Student: A phenylalanine stands out among the acidic residues of this site, on the strands of a DUF4178 domain-containing protein from Spirochaetota.

The target is: MGFLKRLFGVPEKKKTDVIKRTPMNIKVGDIVIYYEIDYEVLAVIDWVDDGFMWKEYKFQQTPKETCWLSAEVDDGSIGLVFYTLVKDFPYQNNFPKELTYNGKKYFLEEKGTASGSLTSRAGIQSYKCAYQDYISEDETSYLSIEDYGGELEISTGISIRESELNILPGE

The starting nanobody is: QVQLQESGGGLVEAGGSLRLSCLGSGLFDRLGAVGWFRQAPGKEREFVASISRSGGSTNYADSVKGRFTISRDNAKNTVYLQMSSLKPEDTAVYYCAGKRWRRPPVWGQGTQVTVSS

Backbone model:
Amino acid sequence: MGFLKRLFGVPEKKKTDVIKRTPMNIKVGDIVIYYEIDYEVLAVIDWVDDGFMWKEYKFQQTPKETCWLSAEVDDGSIGLVFYTLVKDFPYQNNFPKELTYNGKKYFLEEKGTASGSLTSRAGIQSYKCAYQDYISEDETSYLSIEDYGGELEISTGISIRESELNILPGE
Amino acid sequence: QVQLQESGGGLVEAGGSLRLSCLGSGLFDRLGAVGWFRQAPGKEREFVASISRSGGSTNYADSVKGRFTISRDNAKNTVYLQMSSLKPEDTAVYYCAGKRWRRPPVWGQGTQVTVSS
Repeated sequence: MGFLKRLFGVPEKKKTDVIKRTPMNIKVGDIVIYYEIDYEVLAVIDWVDDGFMWKEYKFQQTPKETCWLSAEVDDGSIGLVFYTLVKDFPYQNNFPKELTYNGKKYFLEEKGTASGSLTSRAGIQSYKCAYQDYISEDETSYLSIEDYGGELEISTGISIRESELNILPGE
Repeated sequence: QVQLQESGGGLVEAGGSLRLSCLGSGLFDRLGAVGWFRQAPGKEREFVASISRSGGSTNYADSVKGRFTISRDNAKNTVYLQMSSLKPEDTAVYYCAGKRWRRPPVWGQGTQVTVSS
């Protein structure tokens, strides 16, 4: 029980004495350190479908380098996948069921659509994508093609552990 | 793609037992947690029970605790719901759903359970 709760006897914005961040409560403006690289959190996406929820975070190391972190509670623990944007993708709008990227073969796993909300410094807005997801032949890497209203974003991802992240609350 | 199919529903007297099965096809081993949900006529779909991918963690709705047991056999791509001490209020269509990473869940088609008084 901290002093701030006593002072906030009335405040509607209850700023808890949350000292520790987890991958499930990262906020816009936080800093995430991964392998000694500092990423600023630009956006939080809350995906929802039929009561199932999961989170993605947009990270930025430099103005032109963005990454995504997917976070979800599974089996009583937090699962994490770190996605890096793909540049110079050799396929266009006719994506095959099997494709090769960066020396790995990927197989189509699923297509569909997802809906949620995006929170950024600009506010909260609806967020939707159409997706086409692949898994590598050795099942160590993911590849996703996402269509955000005509704007394609391609990424590859690997599972990471919570212990590989250090989360610093922002202001 | 993963597909889920429920079976084992039917008509049973109150106090009786049924075992539901959720059989997965395709990339079933890529699913995470699998859950059972139910929907009675005119009501919203509600959570019944879930089991983690490994089978090590289970959750139950309060209304079924102590009466229903969920289990998972990954070698057979199947999740089971053992229902005991059935009541008329358990009457519903039962659905299984599989958690996908980063994406909406996969749903089965449902199986009817009717408990007569």

Tutor: Numbering runs sequentially along each chain. All structures and outcomes here are computed predictions, without experimental confirmation.

Student: The first candidate has G32R and W101Q. In the binder, Gly32 of CDR1 grazes target Asp74, while Trp101 of CDR3 lies across target strand residues Ser70 to Glu72 and Gly79 to Val81. Do these changes make a better binder?

Tutor: No, a worse one is predicted, with no reliable placement on the target. Glutamine may cover that patch poorly, though the arginine could also contribute. The starting design remains the current lead.

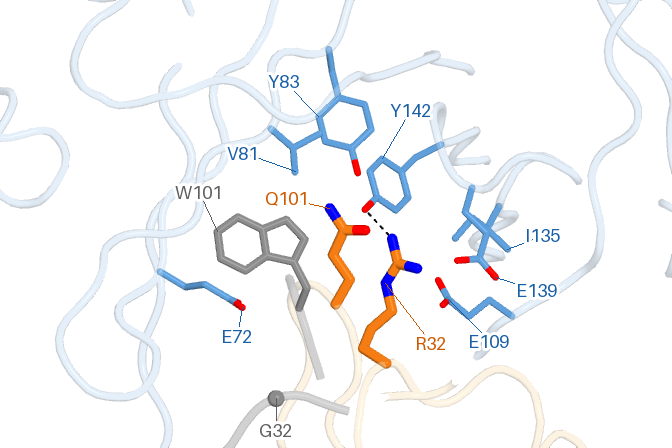
W101Q and G32R near target Glu72 and Val81, with old side chains gray, new ones orange and target residues blue. Dashes in these pictures mark polar contacts in a single prediction; the text goes by what most predictions agree on, which may be fewer bonds.

Student: Binder Arg30 pairs with target Glu109, Arg102 with target Glu56 and Glu146, and Arg103 with target Asp133 and Glu146. Would R30L, R102W and R103Q compromise the hold?

Tutor: Yes, a weaker hold is expected. No clear binding position emerges, plausibly because three positive charges facing an acidic surface disappear together.

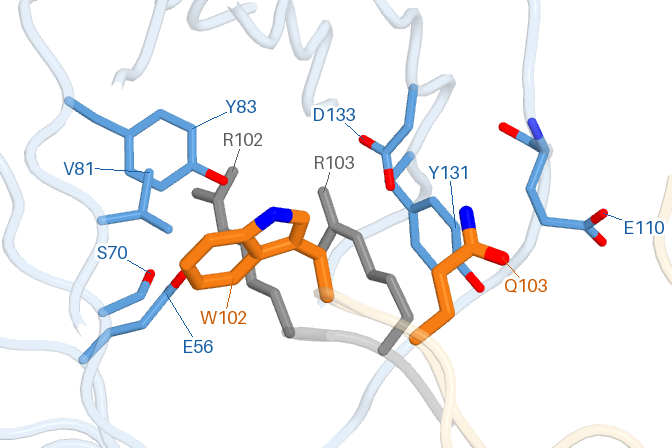
R102W and R103Q, laid onto the earlier pose, near target Glu56 and Asp133.

Student: G32S and W101F revisit the glycine beside target Asp74 and the tryptophan on the strand patch. Is the effect on affinity positive, negative, or null?

Tutor: Positive, as modelled, making this the current lead. Phenylalanine covers the same residues, serine still only brushes Asp74, and binder Ser57 gains a hydrogen bond to target Asp75. The smaller ring may fit more comfortably, but neither change is isolated.

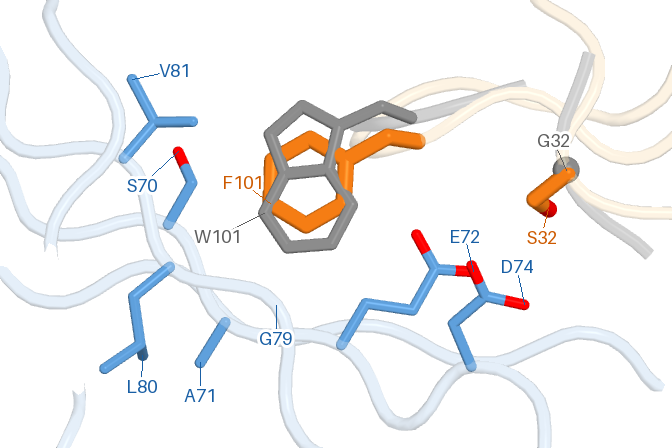
W101F and G32S with target Ser70, Glu72, Asp74 and Val81.

Student: Binder Ser32 and Ser52 skim target Asp74 and Asp75 respectively, and binder Arg103 rests on target Tyr131 while bridging two acids. Do S32A, S52P and R103K improve the binder?

Tutor: No, it is predicted to be far worse, and its placement is uncertain. Lysine keeps the charge but lacks arginine's broad hydrogen-bonding tip, and proline might distort CDR2.

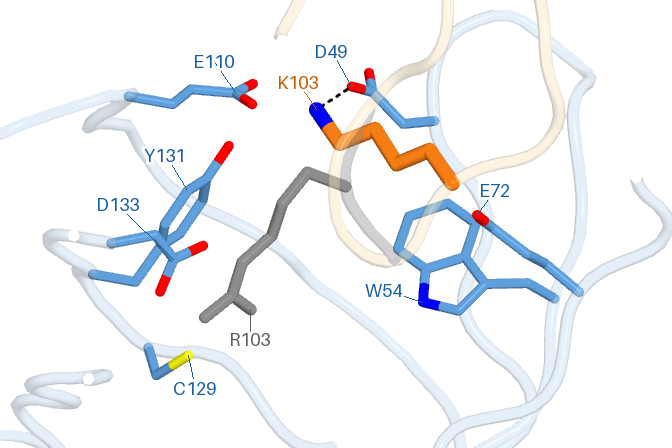
R103K with target Tyr131 and Asp133.

Student: Binder Leu27 touches target Glu109, and binder Phe101 covers the strand patch. Would L27Q and F101I loosen the hold?

Tutor: Yes, severely, in the prediction. No convincing complex forms, perhaps because branched isoleucine cannot lie flat like a ring, or because glutamine packs less well than leucine.

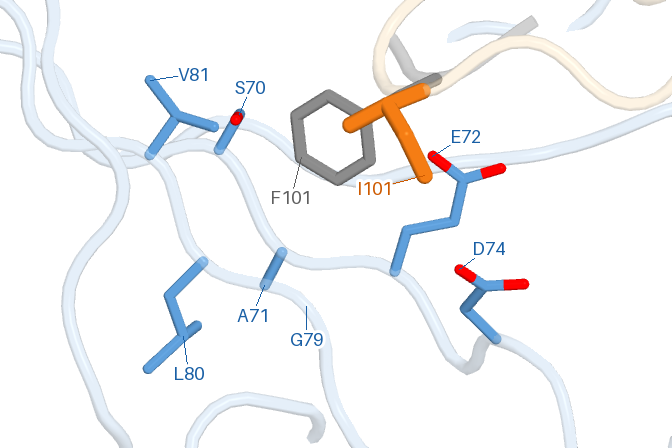
F101I with target Ser70, Glu72 and Val81.

Student: R30F and F101A replace that same ring and the arginine contacting target Glu109 and Ile135. Which way does affinity move?

Tutor: Steeply down, by prediction, with no dependable pose. Alanine probably leaves the patch bare, and phenylalanine cannot form the arginine's salt bridge.

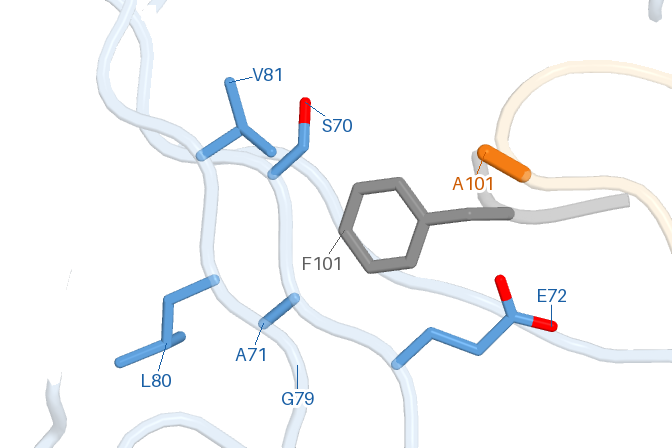
F101A, laid onto the earlier pose, with target Ala71, Gly79 and Val81.

Student: S32A, S52R and P105Y alter the serines skimming target Asp74 and Asp75, plus a CDR3 proline against target Asp49 and Phe52. Is this a better binder?

Tutor: No, a much worse one is expected. Its position is unresolved, so contacts offer no explanation, though losing proline could reshape the loop.

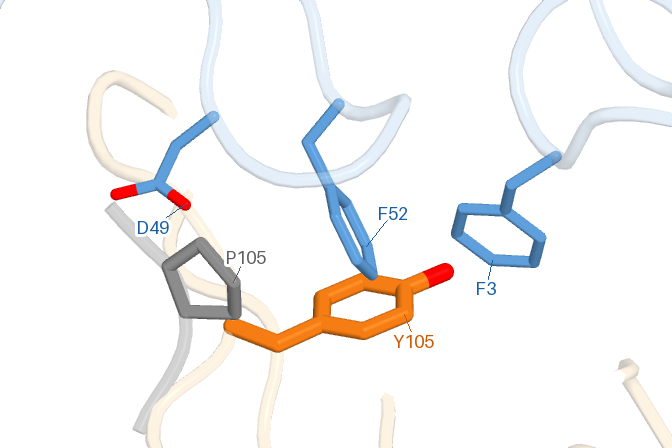
P105Y, laid onto the earlier pose, with target Asp49 and Phe52.

Student: Would F101M and R102E compromise the hold? They replace the ring on the patch and the arginine paired with target Glu56 and Glu146.

Tutor: Yes, the predicted hold is far weaker, with no settled arrangement. Those acids would probably repel glutamate, so methionine cannot be judged separately.

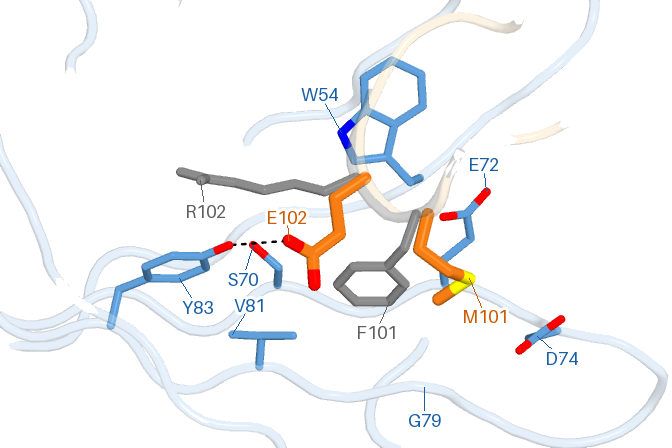
R102E and F101M with target Trp54, Glu72 and Tyr83.

Student: Binder Leu27 touches target Glu109, Ser57 in CDR2 bonds to target Asp75, and Arg100 in CDR3 pairs with target Glu110 and bonds to target Tyr131. What is the effect of L27F, S57T and R100F on affinity?

Tutor: Strongly positive, as computed, and this becomes the current lead. Binder Phe27 reaches target Phe107 and Ile135 as well as Glu109. The threonine keeps the hydrogen bond and adds packing, while binder Phe100 lies against target Glu109 and Glu110. Broader packing seemingly outweighs a lost salt bridge, though the credit belongs to the set.

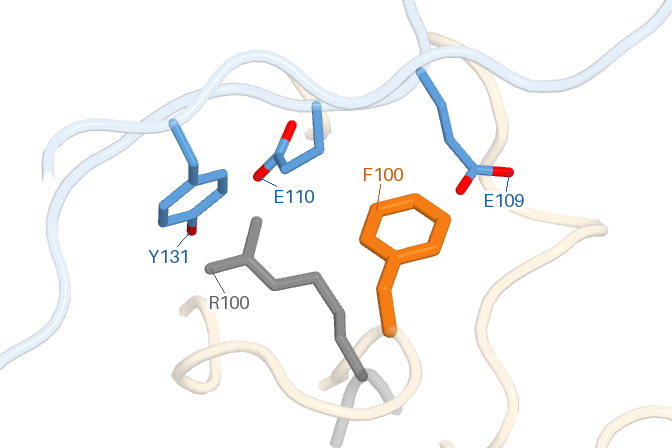
R100F with target Glu109, Glu110 and Tyr131.

Student: Binder Arg102 and Arg103 now both pair with target Asp133 and Glu146, the former also with Glu56. Do R102N and R103Y make a better binder?

Tutor: No, a far worse one is predicted. Asparagine hydrogen-bonds to target Trp54 and Ser70, and tyrosine to target Ser144 and Glu146, but the salt bridges vanish. Neutral partners apparently cannot replace charge in this acidic cluster.

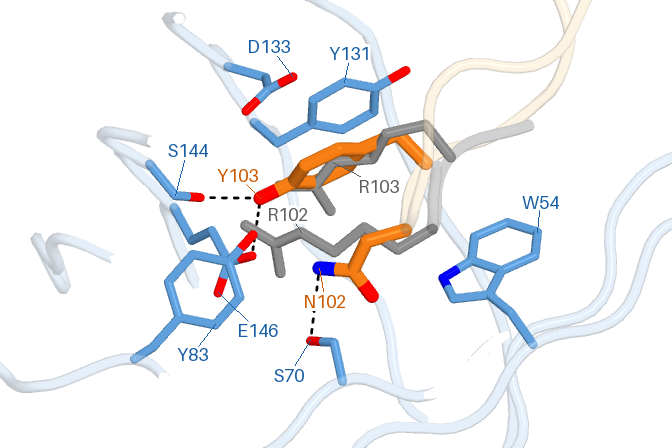
R102N and R103Y with target Trp54, Asp133 and Glu146.

Student: Binder Lys99 leans on target Phe52 and pairs with target Glu72, part of the patch under binder Phe101. Would K99S and F101R weaken the hold?

Tutor: Yes, a large loss is expected, and no trustworthy pose appears. Serine cannot keep the salt bridge, and arginine may suit the patch poorly despite the nearby acid.

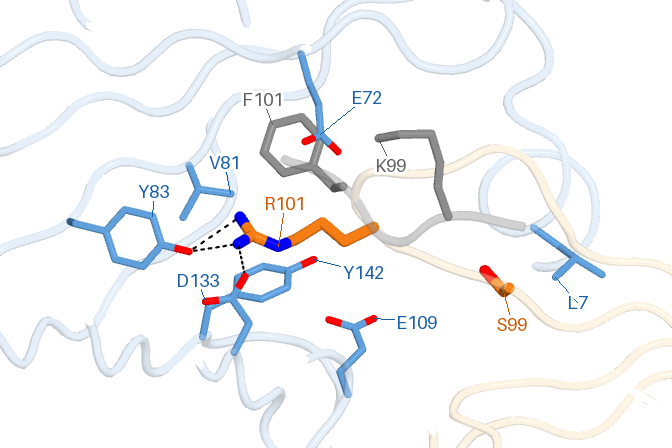
F101R and K99S with target Glu72, Val81 and Tyr83.

Student: A33Y in CDR1 and G56S in CDR2 change residues with no lasting target contact. Is the effect positive, negative, or null?

Tutor: Positive for predicted affinity, so both enter the current lead. Binder Tyr33 meets target Phe52, while the serine still finds no steady partner. Aromatic packing is the likelier cause, although it is not tested alone.

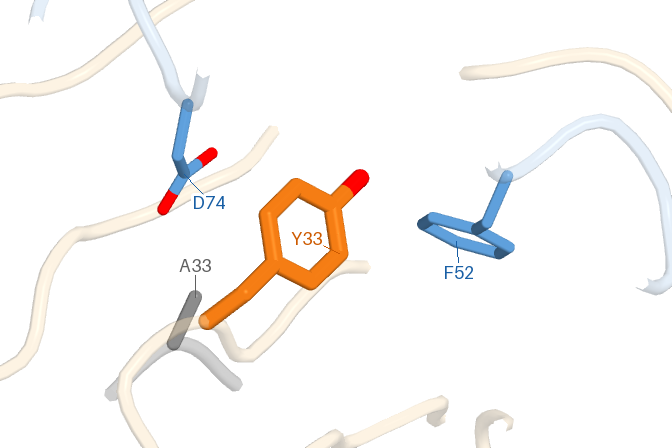
A33Y with target Phe52 and Asp74.

Student: Binder Phe27 contacts target Phe107, Glu109 and Ile135, while binder Arg53 and Lys99 pair with target Glu139 and Glu72 respectively. Do F27Y, R53S and K99Q improve binding?

Tutor: No, modelled binding is much worse. Tyrosine loses Phe107, serine loses Glu139, and glutamine trades the salt bridge for a hydrogen bond. Binder Trp107 also loses its hydrogen bond to target Asp50. Both charge and packing may matter.

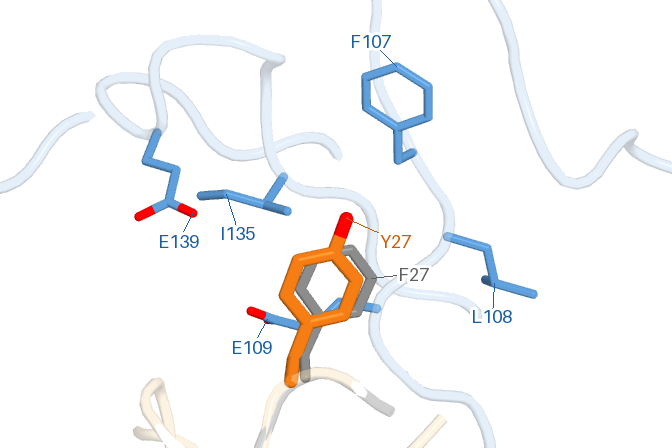
F27Y with target Phe107, Glu109 and Ile135.

Student: Would F27L and F101Y compromise the hold? They replace the rings against target Phe107 and on the strand patch.

Tutor: Yes, it is predicted to weaken. Leucine retains only target Glu109. Tyrosine adds hydrogen bonds to the patch's backbone but stops packing against target Ala71 and Leu80, and binder Arg102 loses its bridge to target Asp133. The new bonds seemingly fail to repay those losses.

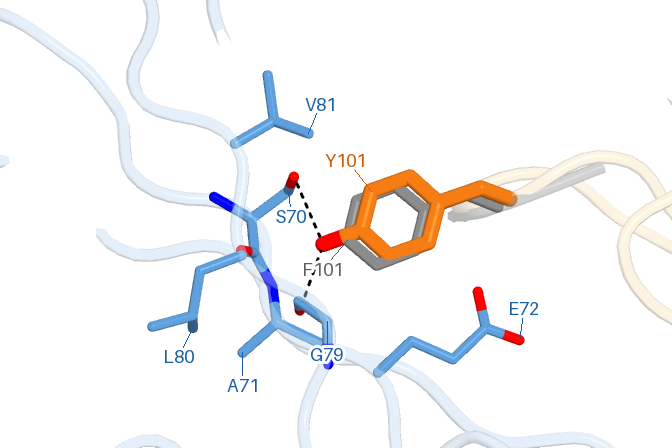
F101Y with target Ser70, Ala71 and Gly79.

Student: F27Y and P104Q change the ring beside target Phe107 and a CDR3 proline nestled among target Asp49, Trp54, Ala114 and Tyr131. What is the effect on affinity?

Tutor: Strongly negative, as predicted. Glutamine bonds to the backbone of target Thr113 but gives up Ala114 and Tyr131, and tyrosine again loses Phe107. Either loss of packing could be responsible.

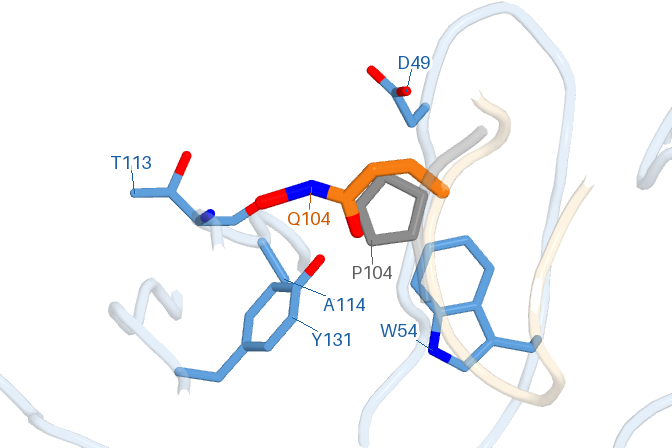
P104Q with target Trp54, Thr113, Ala114 and Tyr131.

Student: Which candidate is best overall?

Tutor: The one carrying L27F, G32S, A33Y, G56S, S57T, R100F and W101F. Its interface is confidently modelled, and its predicted binding is far better than the starting design's.

Its sequence is: QVQLQESGGGLVEAGGSLRLSCLGSGFFDRLSYVGWFRQAPGKEREFVASISRSGSTTNYADSVKGRFTISRDNAKNTVYLQMSSLKPEDTAVYYCAGKFFRRPPVWGQGTQVTVSS

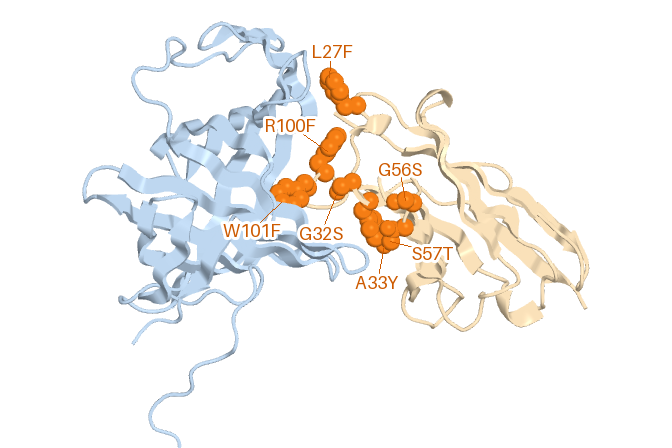
The final complex, with the target pale blue, the binder pale orange and side chains differing from the start as orange spheres.

Student: What does this target want from a binder?

Tutor: The predictions favor a CDR3 combining positive charge with close packing. Binder Arg102 and Arg103 face target Asp133 and Glu146, binder Lys99 meets target Glu72, and binder Phe101 covers the strand patch. Binder Pro104 and Pro105 sit against target Trp54 and Phe52 respectively.

Around that core they favor aromatic rings: binder Phe27 by target Phe107, binder Tyr33 on target Phe52, and binder Phe100 along target Glu109 and Glu110.

Because the changes come in groups, individual preferences remain inferences. Still, the predictions argue against neutralizing or reversing the core charges, replacing those prolines, putting a nonaromatic residue at binder position 101, or trading packing for extra hydrogen bonds.